# Nanobody binder for a RelE/ParE-family toxin

The target is a type II toxin-antitoxin system RelE/ParE family toxin from Planctomycetales.

Target sequence: MTYSVVVTQRAKDDLRHYYAVAAKHAPETATRWLDRFEDALQTLSANPTRCPLAPENDLVVQPIYQLFFGKRAGRYRALFTIDGNQVLVLHIRRGAMDKAAEADLFG

Starting nanobody, the first reference: QVQLQESGGGLVQPGGSLRLSCAASGSDFEFDLMGWYRQAPGKQRELVAAILGEGSAVYADSVKGRFTISRDNAKNTVYLQMNSLKPEDTAVYYCTAMQFSFLRRYWGQGTQVTVSS

Backbone model:
């Protein structure tokens, strides 16, 4: 089964933020990172439940999954849910340090 | 269907200037990121400059201080002002635009820039 991957406005803002911060110091590396992150998110069109559940799952009744991207120390995680034939990317966070609030997940 | 159309390429002497334009058509949305890449014969395509919707711009080290990227969101158009051109700037310049919502990236067909020697 193939899913449509949709990036919500909140996740777009996160993506812009992380890109802008990284690009200040290393523009070519940041732009390559963005291309690779986009490619990684697009892999969610197939078998998205392969990703582990996110800690934020205790905030809502819908399953919230996380896709990890990057090297261990600089790892990002994309929080997503599945709604019908869509994967909704809700938030992008750096590592597992911050837990998103319910309003941020569905805002 | 989205199409990107570059213009403004050509032949210029070292130290000269060119201004590239790229207009997007077939889109009813603004792009989150627009930019320019270039590819010289036998080399990999490389970033030149990119600009976010709110105007934040980034540049490859090789062009900083010589090139300026700008965009006109109302026209879905991105520009590259290239000053102090050098022979190593000779390449095909490709316009690109990215829509984050659907993870879509579009490419133009490219415009040749030749800095003569």
């Amino acid at each position: 089964m193939t899913y449509s991957v949709v990036v919500t406005q909140r996740a777009k803002d996160d993506l812009r933020h992380y890109y802008a911060v990284a690009a200040k110091h290393a523009p070519e590396t940041a732009t390559r990172w963005l291309d690779r992150f986009e490619d990684a998110l697009q892999t969610l069109s197939a078998n998205p439940t392969r990703c582990p559940l996110a800690p934020e799952n205790d905030l809502v009744v819908q399953p919230i999954y996380q896709l990890f991207f990057g090297k261990r120390a600089g790892r990002y995680r994309a929080l997503f849910t599945i709604d019908g034939n869509q994967v909704l990317v809700l938030h992008i966070r750096r590592g597992a340090m911050d837990k998103a609030a319910e309003a941020d997940l569905f805002g | 269907q989205v199409q990107l159309q570059e213009s403004g390429g050509g032949l210029v002497q070292p130290g000269g200037s060119l201004r590239l334009s790229c207009a997007a058509s077939g889109s009813d949305f603004e792009f989150d990121l627009m930019g320019w890449y270039r590819q010289a014969p036998g080399k990999q395509r490389e970033l030149v400059a990119a600009i976010l919707g709110e105007g934040s711009a980034v540049y490859a080290d090789s062009v900083k201080g010589r090139f300026t990227i700008s965009r006109d969101n109302a026209k879905n158009t991105v520009y590259l002002q290239m000053n102090s051109l050098k022979p190593e700037d000779t390449a095909v310049y490709y316009c690109t635009a990215m829509q984050f919502s659907f993870l879509r990236r579009y490419w133009g067909q490219g415009t040749q820039v030749t800095v003569s020697s």

Every structure and every binding effect described on this page was computed, not measured in a laboratory.

## CDR3 along the target's strand and acidic helix

With lysine in place of Arg105, step 1, the binder was expected to bind more tightly, and the change was kept in the reference. Residue 105 sits late in CDR3. The arginine had packed on the target's Asp35 and formed a salt bridge with it. The lysine kept that bridge, added one to Asp39, packed on Glu38 as well, and its side chain hydrogen-bonded to the backbone of Asp35. Both residues carry the positive charge that suits these acids, so the contacts only hint at why lysine came out ahead.

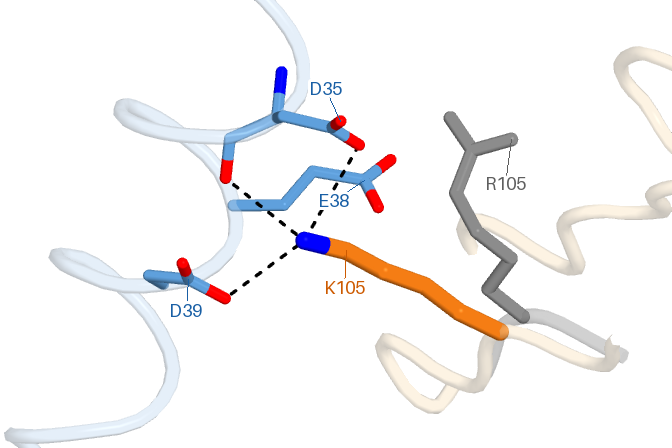
Step 1, lysine in place of Arg105, with the old side chain in gray, the new one in orange and the target's Asp35, Glu38 and Asp39 in blue. Here and below, any dashes link polar atoms that lie close in one sampled model; the text counts only contacts that most of the models share.

In the step 2 variant, arginine in place of Ser101, the binder's hold on the target was predicted to be stronger, and this became the reference. Ser101, in the middle of CDR3, had paired backbone to backbone with the target's Val7 and hydrogen-bonded to Lys12. The arginine gave up the Lys12 bond but kept the backbone pairing and lay against Val6. The likely gain was the extra surface covered by a longer side chain, with the pairing left intact.

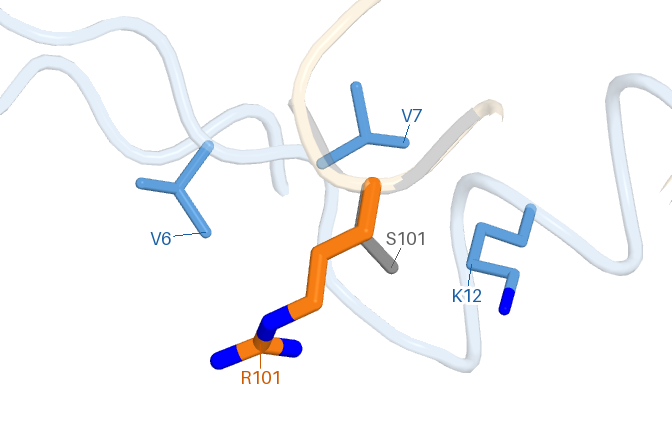
Step 2, arginine in place of Ser101, shown with the target's Val6, Val7 and Lys12.

Step 3 put valine in place of Leu103, and the variant's grip on the target was predicted to be looser than before, so the reference kept its leucine. Leu103, also in CDR3, nestled among the target's Val5, Val7, Glu38, Leu41 and Gln42. The valine held all of these except Val7, while the binder's Ala60 gained contact with Glu28. The shorter side chain probably filled this largely greasy pocket less well.

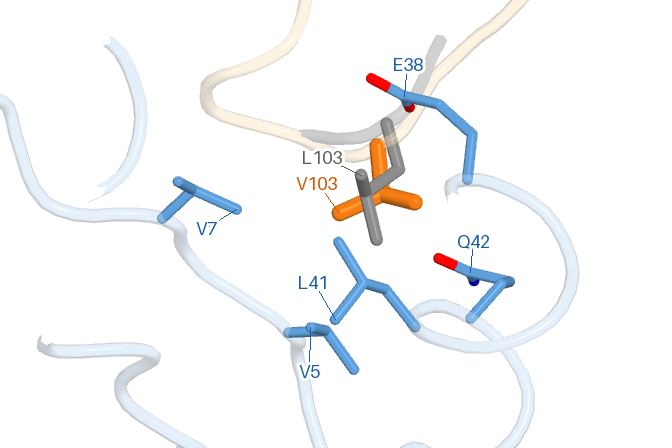
Step 3, valine in place of Leu103, shown with the target's Val5, Val7, Glu38, Leu41 and Gln42.

## CDR1, CDR2 and the tip of CDR3

Methionine in place of Leu33, step 4, was predicted to render the binder far less potent at binding the target, and it was not carried forward. Leu33 in CDR1 rested on the target's Tyr19. The methionine stayed on Tyr19 and also reached Leu34, but its neighbors suffered: Leu47 lost Glu28, Leu52 lost Tyr19, and the binder's Asp61 came close to Glu28, which has the same charge. The disturbed surroundings, more than the new side chain's own contacts, seem to account for the drop.

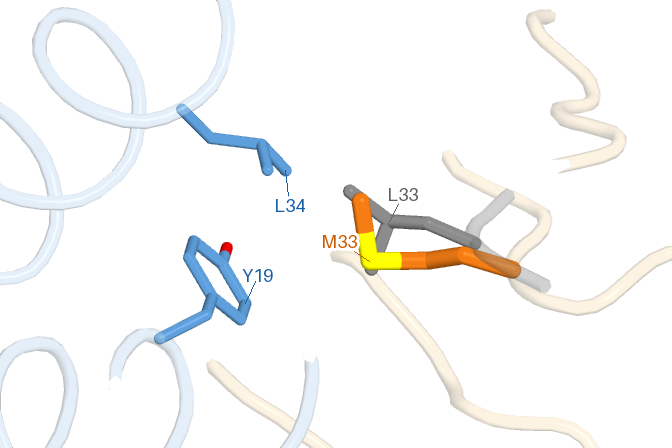
Step 4, methionine in place of Leu33, shown with the target's Tyr19 and Leu34.

Step 5 made two changes together, phenylalanine in place of Val58 and tyrosine in place of Phe102, and with both, binding to the target was predicted to get much better; the pair entered the reference. In CDR2, Val58 had touched the target's Ala23 and Pro27, whereas Phe58 spread over Tyr19, Ala20, Ala23 and Lys24. In CDR3, residue 102 stayed on Val6 either way, and the framework's Leu47 lost Thr31. The broader contact of Phe58 is a plausible source of the gain, but this step could not separate the two changes.

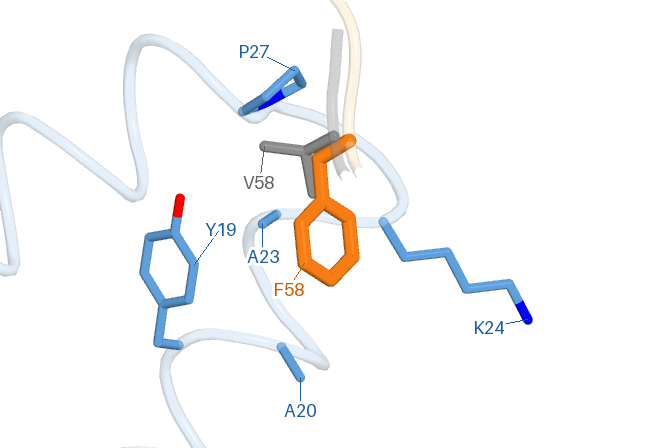
Step 5, phenylalanine in place of Val58, shown with the target's Tyr19, Ala20, Ala23, Lys24 and Pro27.

With glutamine in place of Leu103, step 6, the binder was expected to bind about as tightly as before, and the reference was left alone. The glutamine lost the leucine's contacts with the target's Val7 and Gln42, but kept Val5, Glu38 and Leu41, and its side chain hydrogen-bonded to the backbone of Val5. That polar bond may have made up for the lost packing.

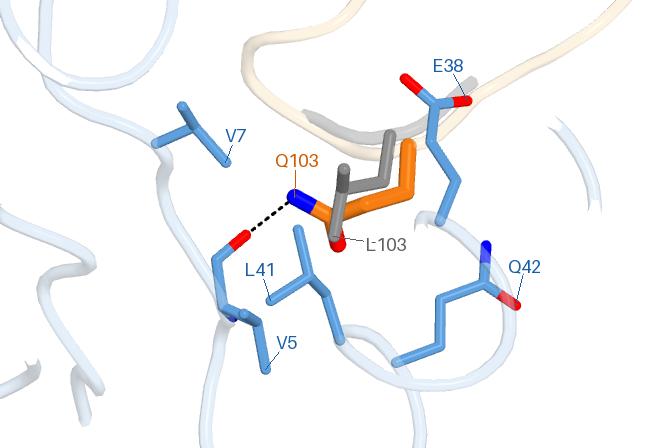
Step 6, glutamine in place of Leu103, shown with the target's Val5, Val7, Glu38, Leu41 and Gln42.

## CDR2 on the Tyr19 to Pro27 stretch

In the step 7 variant, tryptophan in place of Phe58, the binder's hold on the target was predicted to be essentially unchanged, and the reference stood. The tryptophan kept the target's Tyr19, Ala20 and Ala23 and exchanged Lys24 for Pro27. Elsewhere, Phe100 gained Glu38, and Lys105 gained packing on Asp35 and a hydrogen bond to its backbone. One large aromatic side chain seems to have done the work of another here.

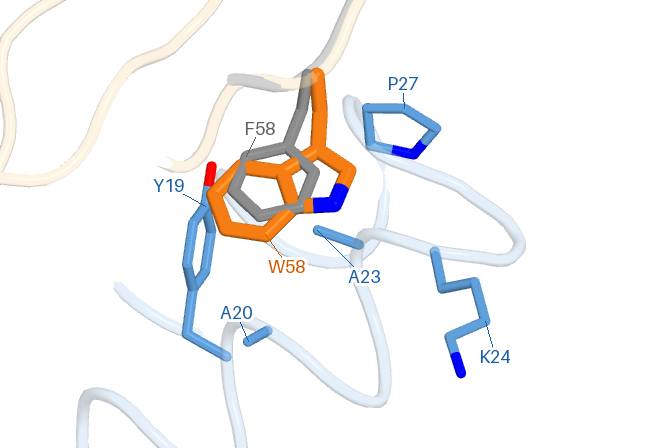
Step 7, tryptophan in place of Phe58, shown with the target's Tyr19, Ala20, Ala23, Lys24 and Pro27.

Step 8 tried tyrosine in place of Phe58, and the variant's grip on the target was predicted to be neither clearly tighter nor looser than before, so phenylalanine remained. The tyrosine covered the same four target residues, Tyr19, Ala20, Ala23 and Lys24, and added Pro27. The shared aromatic ring probably mattered more than the extra hydroxyl.

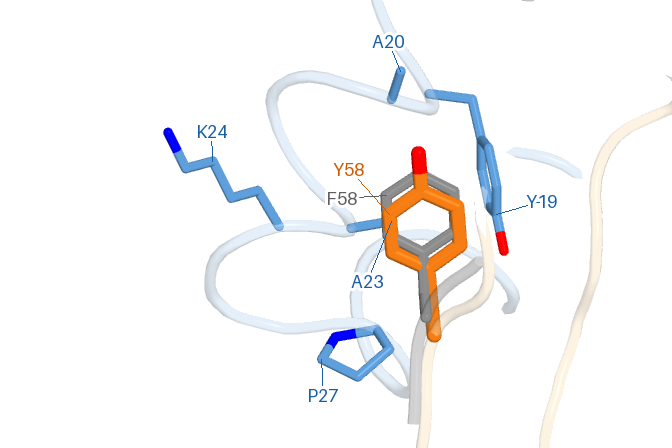
Step 8, tyrosine in place of Phe58, shown with the target's Tyr19, Ala20, Ala23, Lys24 and Pro27.

Lysine in place of Phe58, step 9, was predicted to render the binder far less potent at binding the target, and the reference did not change. Of the four target residues beneath Phe58, the lysine touched only Ala23. Lys105 gained a salt bridge with Asp39 and a hydrogen bond to the backbone of Asp35, evidently too little to compensate. Losing the ring, and placing a positive charge in the neighborhood of the target's Lys24, are the likely faults.

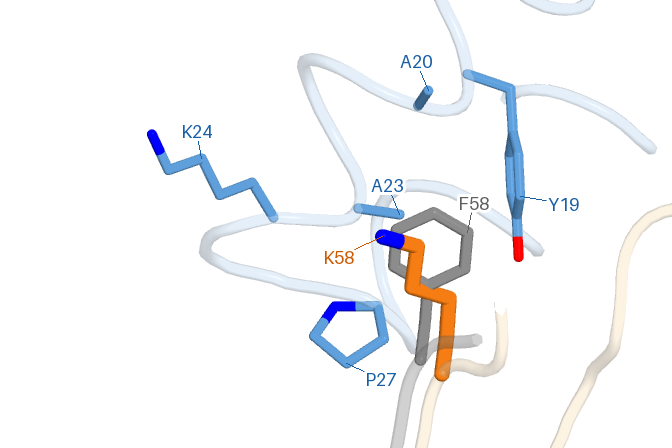
Step 9, lysine in place of Phe58, shown with the target's Tyr19, Ala20, Ala23, Lys24 and Pro27.

## The middle of CDR3

Now to step 10, which combined glutamine in place of Phe100 with asparagine in place of Arg101: binding to the target was predicted to get much worse, and neither change was kept. Phe100 had packed on the target's Lys12, Leu15, Arg16 and Leu34; the glutamine made only faint contact with Lys12 and Arg16. The asparagine lost both the packing on Val6 and the backbone pairing with Val7. Tyr102 shifted from Val6 to Lys12 and Leu15, and Asp32 lost its salt bridge with Lys12. Lost packing and lost pairing both fit the result, but their shares cannot be told apart.

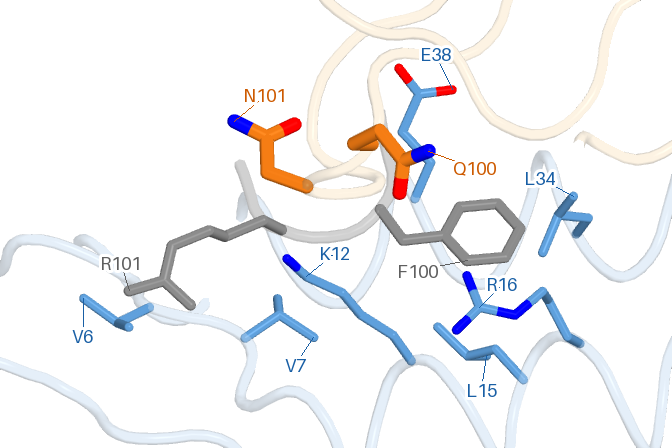
Step 10, glutamine in place of Phe100 and asparagine in place of Arg101, shown with the target's Val6, Val7, Lys12, Leu15, Arg16, Leu34 and Glu38.

With arginine in place of Met98, step 11, the binder was expected to bind more tightly, and the arginine joined the reference. Met98, near the start of CDR3, had packed on the target's Leu34 and Glu38. The arginine stayed on Leu34 and formed salt bridges with Asp35 and Glu38. A positive charge facing two acids is the probable reason.

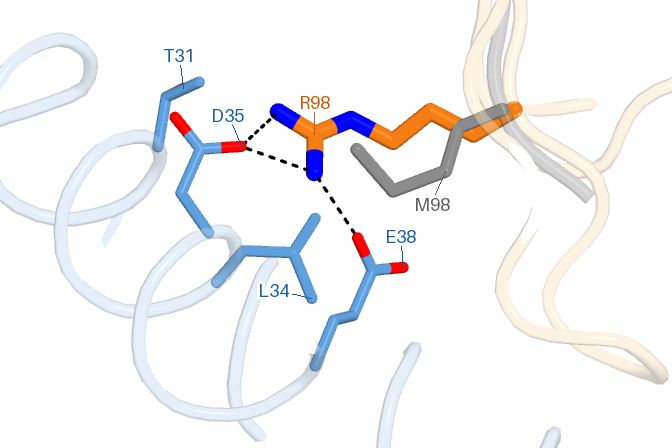
Step 11, arginine in place of Met98, shown with the target's Thr31, Leu34, Asp35 and Glu38.

In the step 12 variant, tryptophan in place of Arg101, the binder's hold on the target was predicted to be much weaker, and the arginine stayed. The tryptophan packed on the target's Val5, Val7, Glu38, Leu41 and Gln42, ground largely held by Leu103, and its backbone hydrogen-bonded to Glu38. In exchange, the backbone pairing with Val7 was gone, Tyr102 left Val6 and Leu103 left Val5. The bulky ring probably cost more by displacing its neighbors than it earned itself.

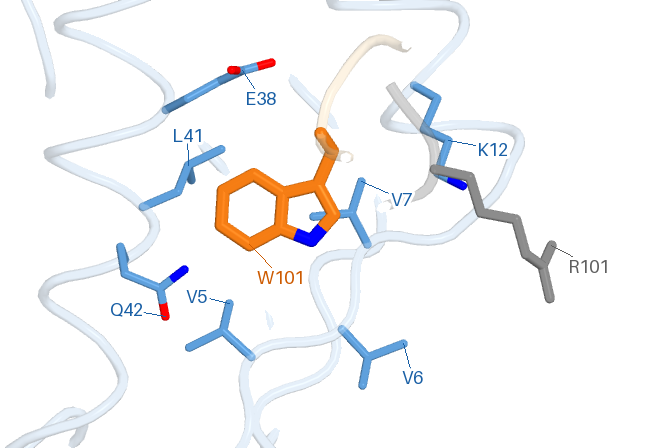
Step 12, tryptophan in place of Arg101, with the old binder laid onto the new pose and the target's Val5, Val6, Val7, Lys12, Glu38, Leu41 and Gln42 drawn.

## CDR1, and Leu103 again

Step 13 paired tryptophan in place of Asp32 with valine in place of Leu33, and the variant's grip on the target was predicted to be far looser than before; the reference kept both original residues. Asp32 had bridged the target's Lys12 and Arg16, while the tryptophan found no lasting contact. The valine only grazed Tyr19, Leu52 lost Arg16, and Arg101 came near the like-charged Lys12. Losing the negative charge is a likely contributor, though the step did not isolate it.

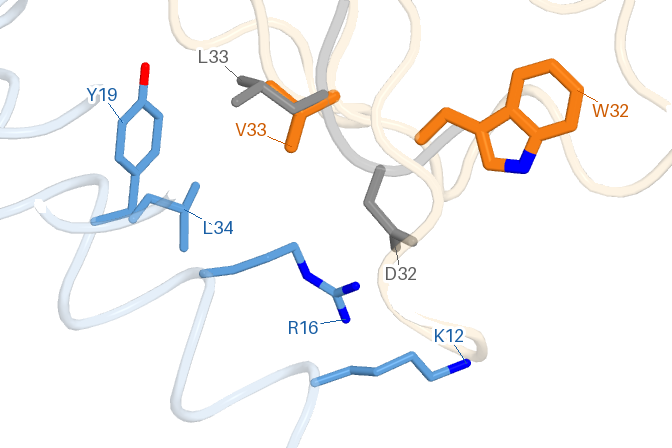
Step 13, tryptophan in place of Asp32 and valine in place of Leu33, shown with the target's Lys12, Arg16, Tyr19 and Leu34.

Isoleucine in place of Leu103, step 14, was predicted to render the binder neither more nor less potent at binding the target, to any clear degree, and leucine was retained. The isoleucine touched the same five residues, Val5, Val7, Glu38, Leu41 and Gln42, and its backbone gained a hydrogen bond to Gln42. Similar size and greasiness fit the similar result.

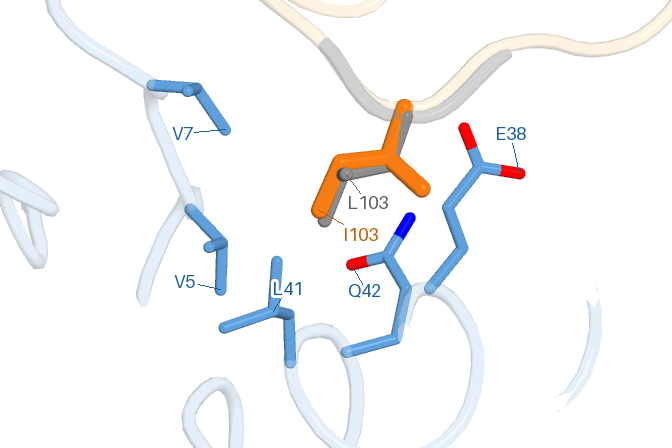
Step 14, isoleucine in place of Leu103, shown with the target's Val5, Val7, Glu38, Leu41 and Gln42.

When it came to tyrosine in place of Leu103, step 15, binding to the target was predicted to get much worse, and the reference again held. The tyrosine met the same five target residues as the leucine. Phe100 lost Lys12, and the side chain of Arg101 gained a hydrogen bond to the backbone of Val7. These contacts do not explain so large a drop; the ring may simply be too big for the pocket.

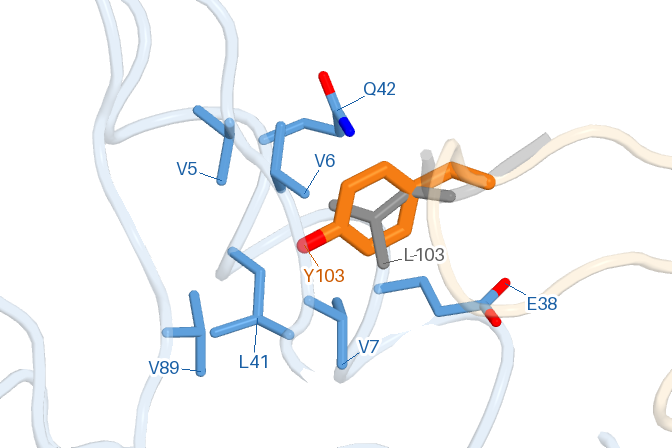
Step 15, tyrosine in place of Leu103, shown with the target's Val5, Val6, Val7, Glu38, Leu41, Gln42 and Val89.

## CDR2 and the late end of CDR3

With tyrosine in place of Phe58, step 16, now alongside Arg98, the binder was expected to bind about as tightly as the reference, which was not replaced. The contacts matched those of the earlier attempt: Tyr19, Ala20, Ala23 and Lys24 kept, Pro27 added. Again, the ring appears to be what counted.

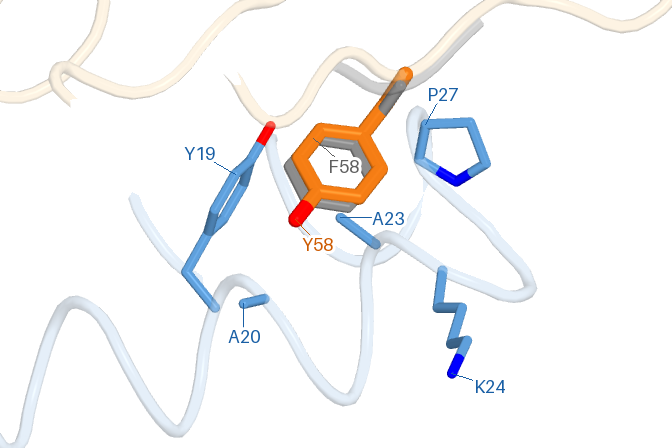
Step 16, tyrosine in place of Phe58, shown with the target's Tyr19, Ala20, Ala23, Lys24 and Pro27.

In the step 17 variant, arginine in place of Lys105, the binder's hold on the target was predicted to be much the same, and lysine stayed. Lys105 now bridged only the target's Asp35, while the arginine bridged Asp35, Glu38 and Asp39. More bridges brought no clear gain, perhaps because Arg98 already served Asp35 and Glu38.

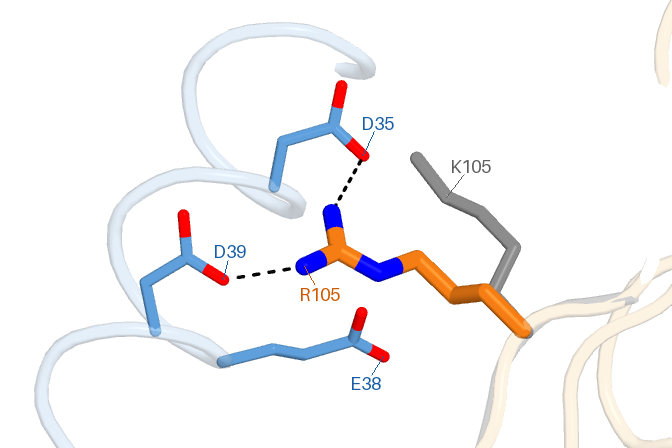
Step 17, arginine in place of Lys105, shown with the target's Asp35, Glu38 and Asp39.

Step 18 placed methionine in place of Leu52, and the variant's grip on the target was predicted to be about as firm as before, so the leucine remained. Leu52, in CDR2, packed on the target's Arg16 and Tyr19; the methionine kept Arg16 and traded Tyr19 for Ala20. Two nonpolar side chains of similar bulk seem interchangeable here.

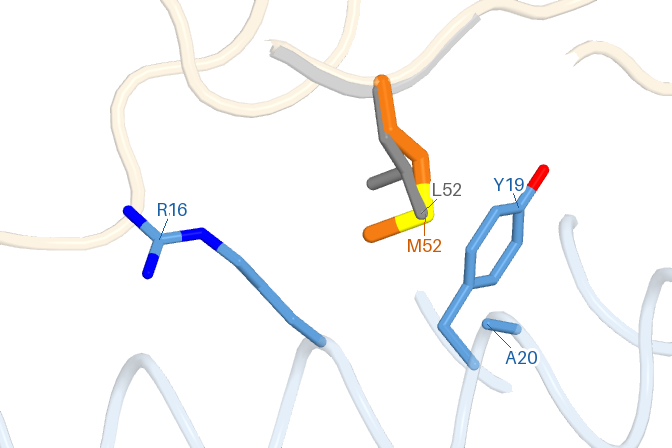
Step 18, methionine in place of Leu52, shown with the target's Arg16, Tyr19 and Ala20.

The best design overall was the reference set at step 11, carrying Phe58, Arg98, Arg101, Tyr102 and Lys105, and it was predicted to bind far better than the starting nanobody.

Final sequence: QVQLQESGGGLVQPGGSLRLSCAASGSDFEFDLMGWYRQAPGKQRELVAAILGEGSAFYADSVKGRFTISRDNAKNTVYLQMNSLKPEDTAVYYCTARQFRYLRKYWGQGTQVTVSS

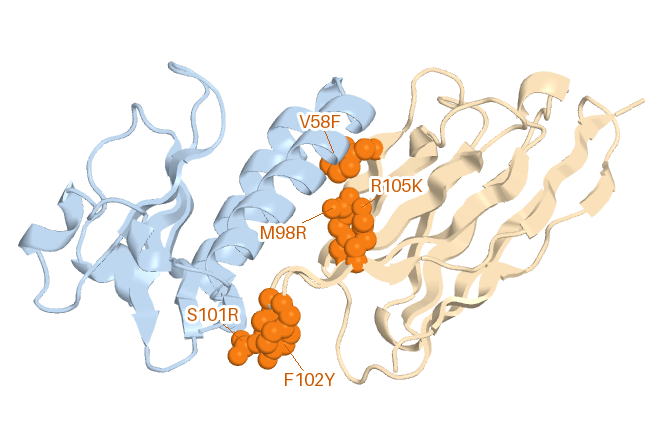
The whole final complex, with the target in pale blue, the binder in pale orange and the side chains that differ from the start as orange spheres.

## What this target wants from a binder

The predictions favored an aromatic side chain at position 58, over the target's Tyr19, Ala20 and Ala23; phenylalanine, tyrosine and tryptophan were about equal, and lysine was to be avoided. Facing Asp35 and Glu38, they favored positive charge at 98 and 105, with either lysine or arginine serving at 105 in the later design.

At 103, leucine, isoleucine and glutamine were nearly equivalent, while valine was weaker and tyrosine much weaker. At 101, arginine did best, and holding the backbone pairing with Val7 looked important. Leu33 was best left alone, and at 52 leucine or methionine would do.

Other lessons are less certain. Asp32 opposite Lys12 and Arg16, and Phe100 over Lys12, Leu15, Arg16 and Leu34, look worth keeping, but both were tested only in combination. Tyr102 arrived together with Phe58, so its own value is unknown.